Substitutions in a minibinder against Cas2

The target was the bacterial CRISPR-associated protein Cas2.

Target sequence: MANNLMISYDLNSPGQDYDAVISRIQSLGNWAKVHKSLWYVNSNYSAAQAADLVWGKMDRNDQLIVIDTTNNNANWYNLSDEVSGFIRQYWQR

Starting binder sequence: SSSISSYGLDLDFDELAKIDKPDEVVEKVAKIVEANEKKVSLDDQIEGVNALIWFLFKNGKKRNAIGAAKFIIENFVGKKAEYS

The structures and binding outcomes described here were all computed, and nothing was measured.

Trial 1. With Y83I engineered into the binder, the target was predicted to find it an essentially unchanged partner. Tyrosine and isoleucine both rested against target A32 from the binder's C-terminal loop, which suggested that this contact did not require an aromatic ring. The starting design remained the template.

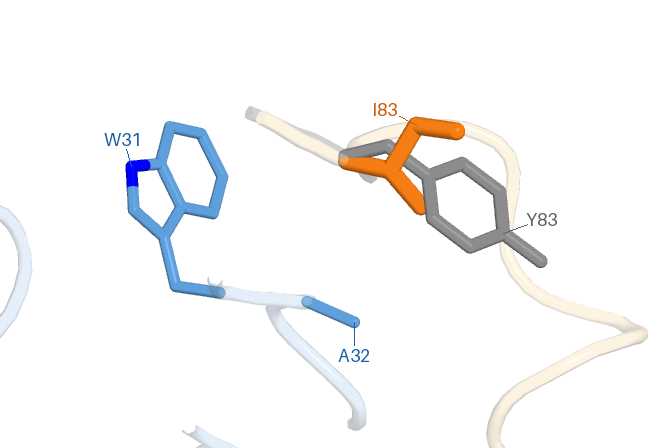
Y83I beside target W31 and A32, with the old side chain in gray, the new one in orange and the target residues in blue. These views use one predicted model apiece and draw its polar contacts as dashes; the discussion ignores those that don't recur across predictions.

Trial 2. E82W was unfavorable for predicted binding. The loop glutamate had lain against target K33, sharing a backbone-to-backbone hydrogen bond with it. Tryptophan kept the bond but leaned on target W31 instead, and binder S84 lost contact with target N30. The bulky ring may have unsettled the end of the chain, and the substitution was dropped.

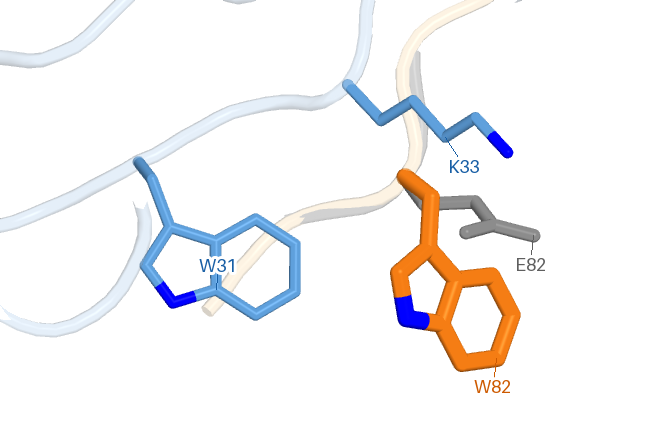
E82W with target W31 and K33.

Trial 3. K62V was evaluated, and this binder was predicted to bind more strongly than the template. In helix 4, lysine had contacted target A74 and W91. Valine contacted target I87 and W91, while binder F57 gained a contact with target I67. A compact, uncharged side chain probably suited this nonpolar patch better. The variant became the template.

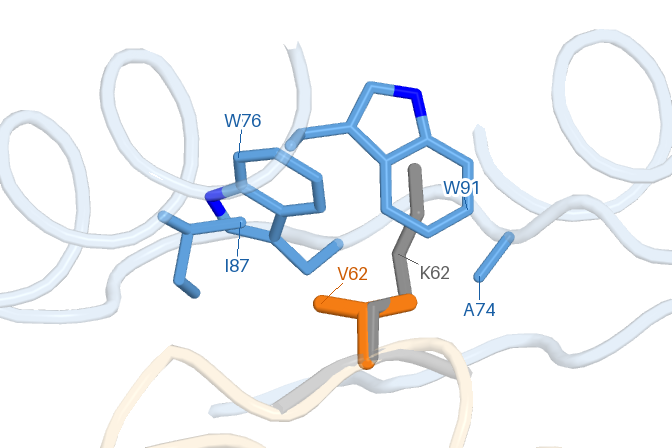
K62V among target A74, W76, I87 and W91.

Trial 4. On this prediction, K61V made binding much weaker. The loop lysine had no consistent contact with the target, yet the valine variant could not be placed on the target reliably. No lost lysine contact explained this, although a β-branched residue may have strained the turn into helix 4. The template kept K61.

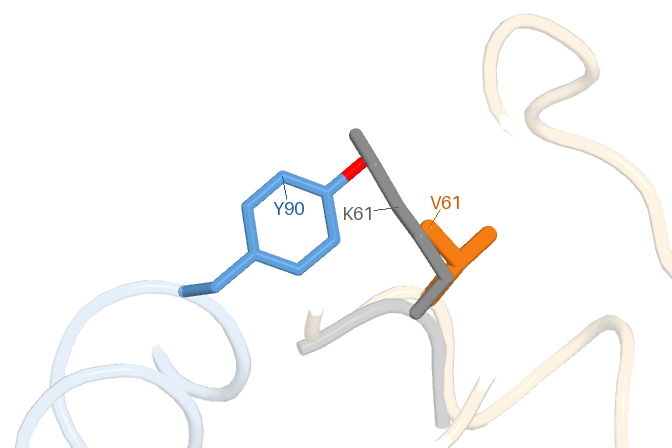
K61V near target Y90, with the variant overlaid on the earlier design's pose.

Trial 5. With Y83F built in, the binder was expected to be about as tight a partner as the template. Phenylalanine preserved the loop's contact with target A32, so the tyrosine hydroxyl appeared to contribute little. The substitution was not carried forward.

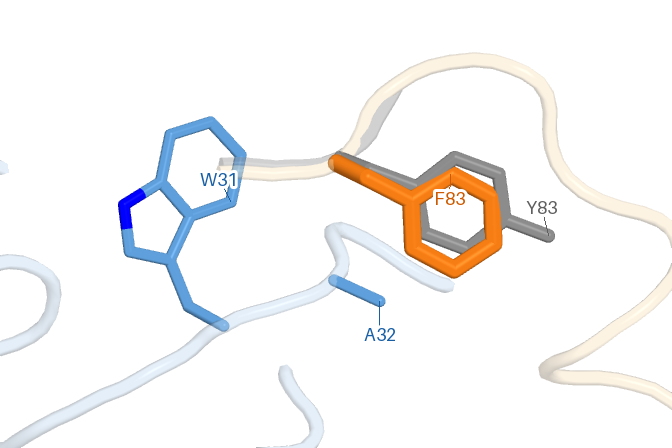
Y83F next to target W31 and A32.

Trial 6. F57Y was strongly unfavorable for modelled binding. From helix 3, both rings contacted target I65, I67, A74, W76, L79 and I87, so the set of partners did not account for the difference. The likely cost was burying a hydroxyl in a hydrophobic pocket, where it would shed water without gaining a hydrogen bond. F57 stayed.

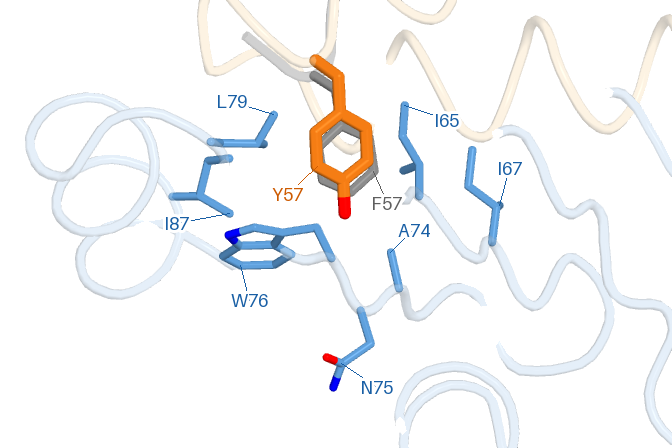
F57Y among target I65, I67, A74, W76, L79 and I87.

Trial 7. Evaluation of A68L gave a binder with stronger predicted binding than the template. Neither alanine nor leucine at this helix 4 position made a lasting contact with the target, but binder K58 gained a hydrogen bond to target Q63. The benefit was presumably indirect, perhaps from leucine improving the packing between the binder's helices. The template now carried K62V/A68L.

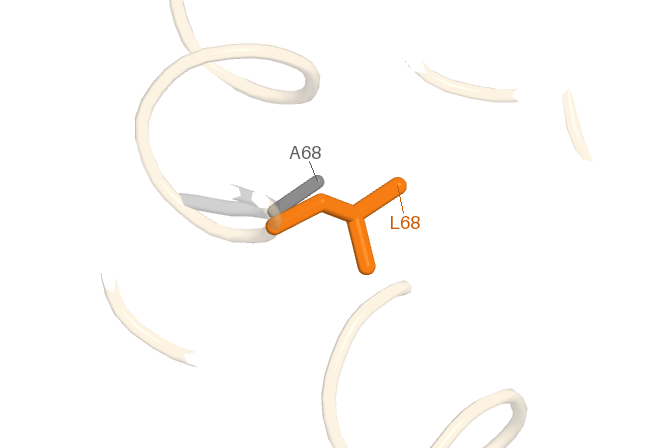
A68L, with no target residue near enough to be drawn.

Trial 8. In the prediction, Y83I made no real difference to binding on the updated template. Isoleucine again took over the tyrosine's contact with target A32, as it had in the starting design. The template retained tyrosine.

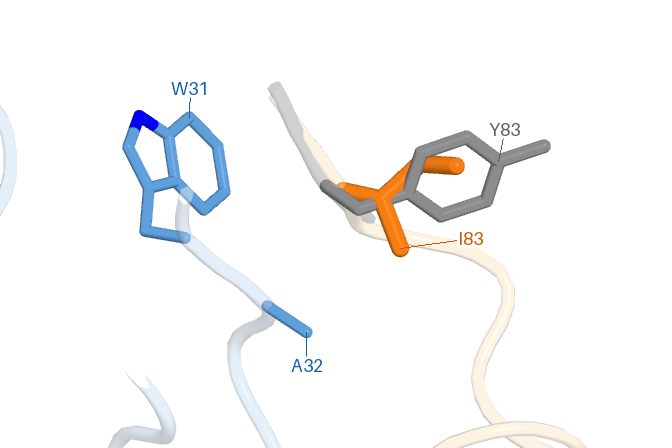
Y83I alongside target W31 and A32.

Trial 9. Once E82D was introduced, the target was predicted to hold the binder about as tightly as before. Aspartate kept both the packing and the backbone hydrogen bond with target K33. The shorter side chain gave up target W31, and binder S84 lost target N30, which suggested that those two contacts mattered little here. E82 remained in the template.

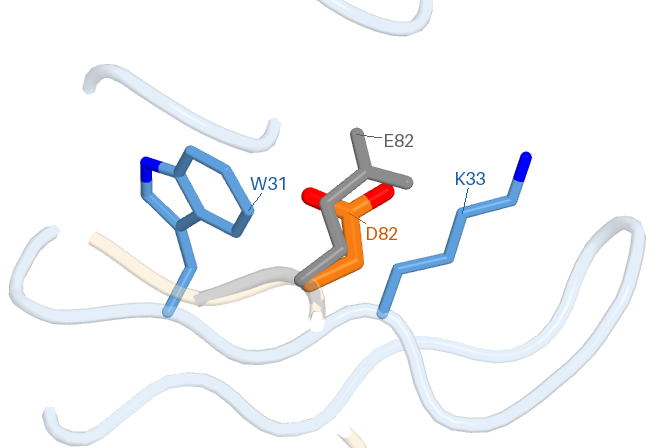
E82D beside target W31 and K33.

Trial 10. Y83H was neutral for computed binding. Histidine lay against target A32 as tyrosine had, so a smaller, more polar ring appeared adequate for this modest loop contact. The template did not change.

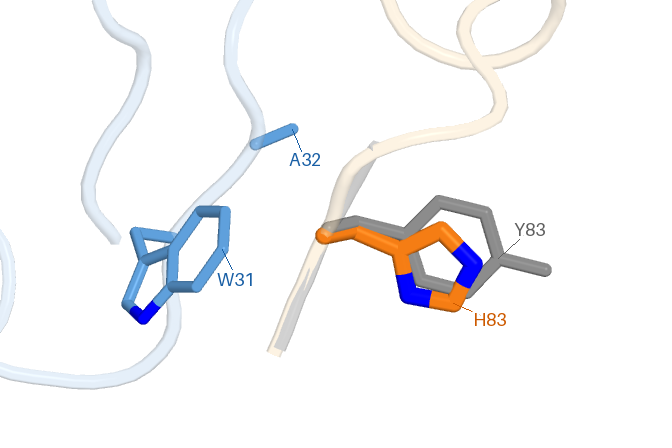
Y83H with target W31 and A32.

Trial 11. A69V was evaluated, and the binder was predicted to bind far more weakly than the template. The helix 4 alanine had sat against target M6 and I67, whereas valine yielded no dependable binding arrangement. Its two extra methyl groups probably did not fit where the helix approached the target closely, and valine also favors helices less than alanine does. A69 was kept.

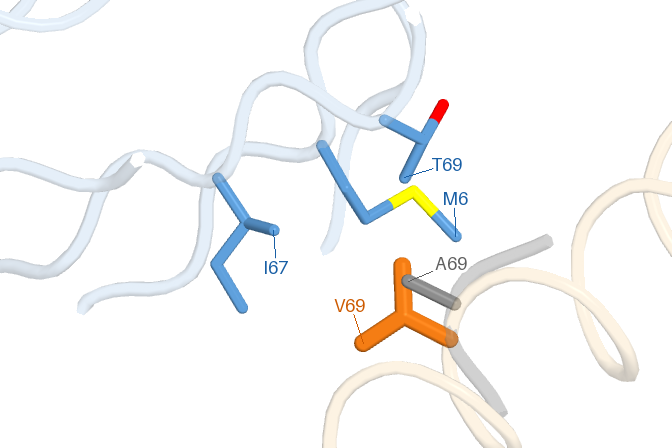
A69V facing target M6, I67 and T69.

Trial 12. As modelled, I66S made binding far weaker. From helix 4, isoleucine had spanned target I67, N72, N73 and W91. Serine offered only a hydrogen bond to target N72, and binder K70 lost its own bond to that residue. The new polar contact apparently could not replace the nonpolar bulk, and the substitution was discarded.

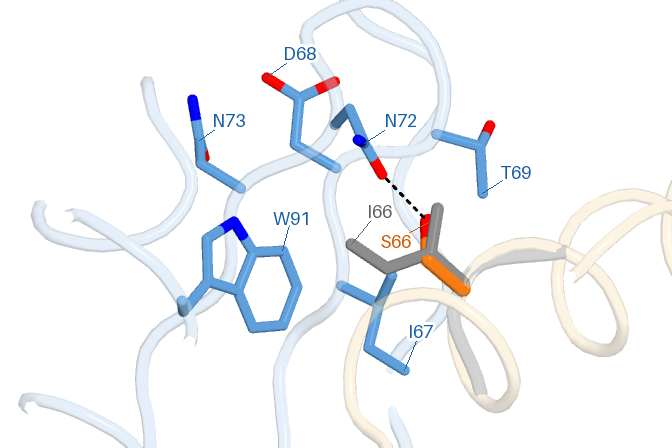
I66S among target I67, T69, N72, N73 and W91.

Trial 13. With I73N engineered in, the target was predicted to find the binder a much looser partner. The helix 4 isoleucine had contacted target Y40 and T69. Asparagine touched target M6 and hydrogen-bonded to target T69, but no longer met Y40. Losing hydrophobic contact with that ring, and partly burying an amide, probably outweighed the new bond. I73 stayed.

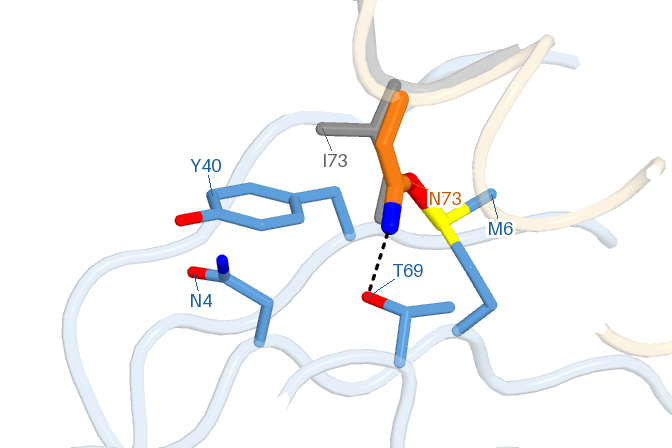
I73N with target N4, M6, Y40 and T69.

Trial 14. R63L was neutral for predicted binding. Arginine at this helix 4 position had only grazed target W91, and leucine did the same. Added hydrophobicity seemed to bring nothing without closer contact, and the template was left as it was.

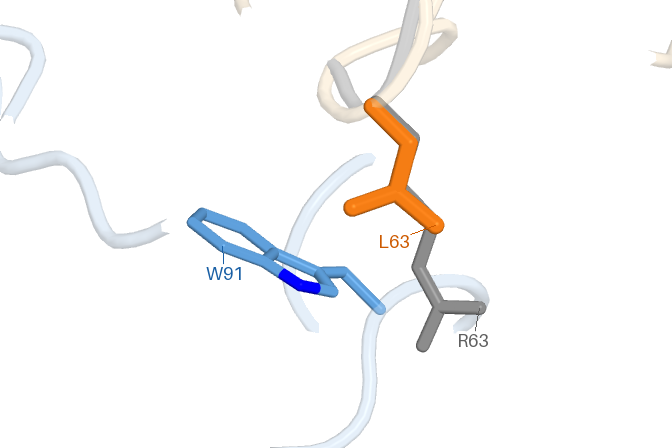
R63L near target W91.

Trial 15. When Y83Q was evaluated, the binder was computed to bind more weakly than the template. Glutamine did not maintain the contact with target A32. Nearby, binder K80 lost its hydrogen bond to the backbone of target V34, and binder E82 lost its packing and backbone bond with target K33. The cost seemed to come from this wider loosening of the loop. The variant was set aside.

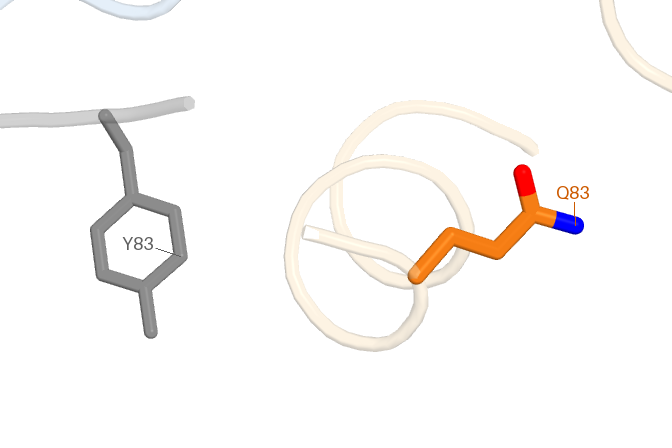
Y83Q, with the old binder overlaid on the new pose and no target residue near enough to be drawn.

Trial 16. On this prediction, D43T made binding weaker. The helix 3 aspartate had rested against target H35, which threonine scarcely reached. A carboxylate may also have complemented the histidine better than a neutral, branched side chain could. The template kept D43.

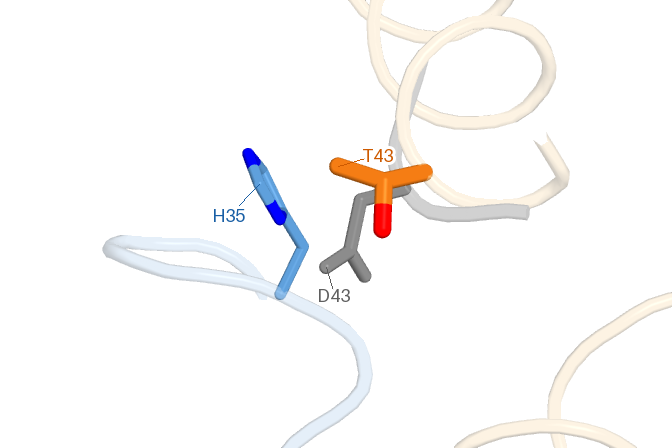
D43T beside target H35.

Trial 17. With R63N introduced, the target was predicted to find the binder a tighter partner. Where arginine had merely brushed target W91, asparagine hydrogen-bonded to it and to the backbone of target Q92. Since leucine had removed the same charge without benefit, the gain probably came from the well-placed amide. R63N joined the template.

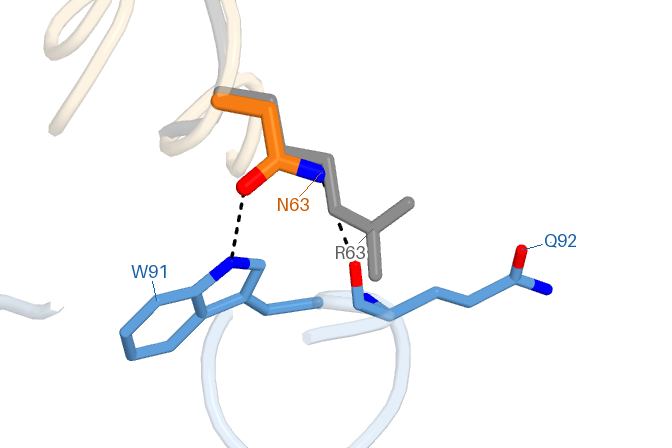
R63N with target W91 and Q92.

Trial 18. I66F was highly unfavorable for computed binding. Isoleucine had contacted target I67, N72 and N73, while phenylalanine reached target I67, T69, N72, W91 and Q92. Binder V62 also gained target F86, and binder N63 gained packing with target Q92 and a bond to the backbone of target Y90. In helix 3, however, binder E47 lost its hydrogen bond to target H35, and binder N50 and W54 lost theirs to target S8. The larger ring may have tilted the binder toward helix 4 at the expense of helix 3. I66 was retained.

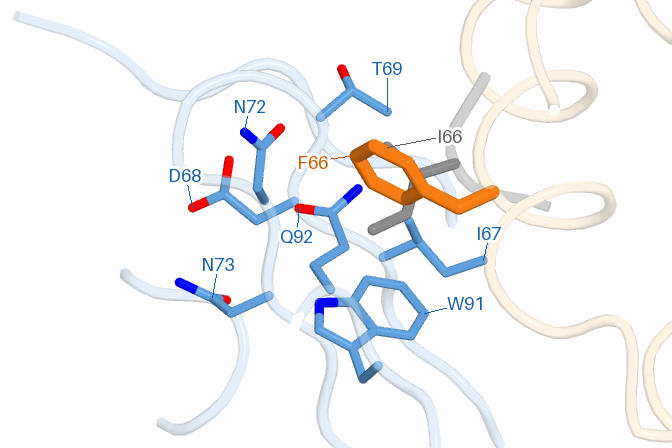
I66F among target I67, T69, N72, N73, W91 and Q92.

Trial 19. Y83G was evaluated, and the binder was predicted to bind about as strongly as the template. Glycine only skimmed target W31 and A32, so the tyrosine's packing against A32 appeared dispensable. Why glutamine had disturbed the loop when glycine was tolerated remained unexplained. The substitution was not adopted.

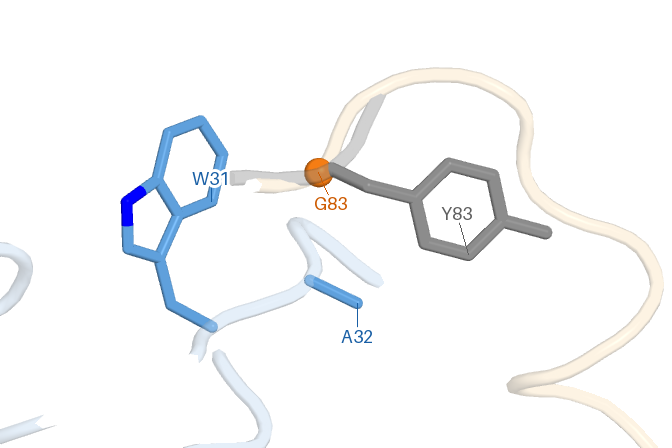
Y83G near target W31 and A32.

The best design carried K62V/R63N/A68L. It was predicted to bind far better than the starting design, and its interface was modelled with confidence.

Final binder sequence: SSSISSYGLDLDFDELAKIDKPDEVVEKVAKIVEANEKKVSLDDQIEGVNALIWFLFKNGKVNNAIGLAKFIIENFVGKKAEYS

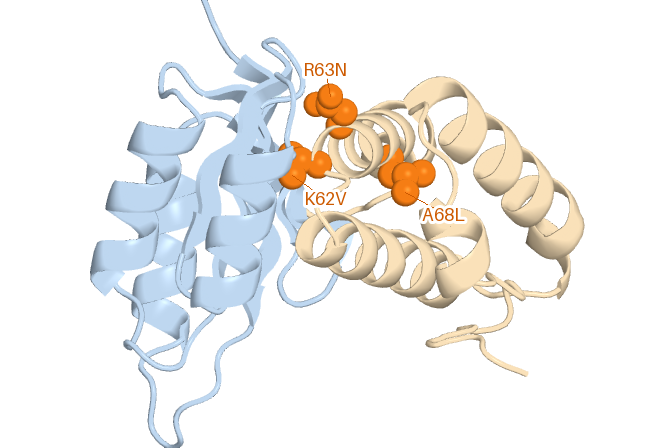
The whole final complex, with the target in pale blue, the binder in pale orange and the side chains of K62V/R63N/A68L as orange spheres.

The predictions favored a closely fitted hydrophobic face on binder helices 3 and 4. They preferred phenylalanine at binder position 57 for the pocket around target I65, W76 and I87, and alanine at 69 against target M6 and I67. Isoleucine was preferred at binder position 66, beside target I67 and N72, and at 73, against target Y40. Added polarity at 57, 66 or 73 and added bulk at 66 or 69 were changes to avoid, even when they created new contacts. Valine was favored over lysine at binder position 62, next to target I87 and W91.

Around that face, the favored design placed polar groups within reach of specific partners. Aspartate was preferred at binder position 43 beside target H35, and asparagine at 63 for bonds to target W91 and Q92. The hydrogen bonds from binder E47 to target H35, and from binder N50 and W54 to target S8, looked worth preserving, although those positions were never substituted.

In the binder's C-terminal loop, the predictions seemed to favor keeping the backbone against target K33 more than any one side chain. Position 82 accepted either acidic residue but not tryptophan, and position 83 accepted every replacement tried except glutamine. Binder positions without direct contacts also mattered, possibly by holding the helices in place: the predictions favored leucine over alanine at 68 and, strongly, lysine over valine at 61.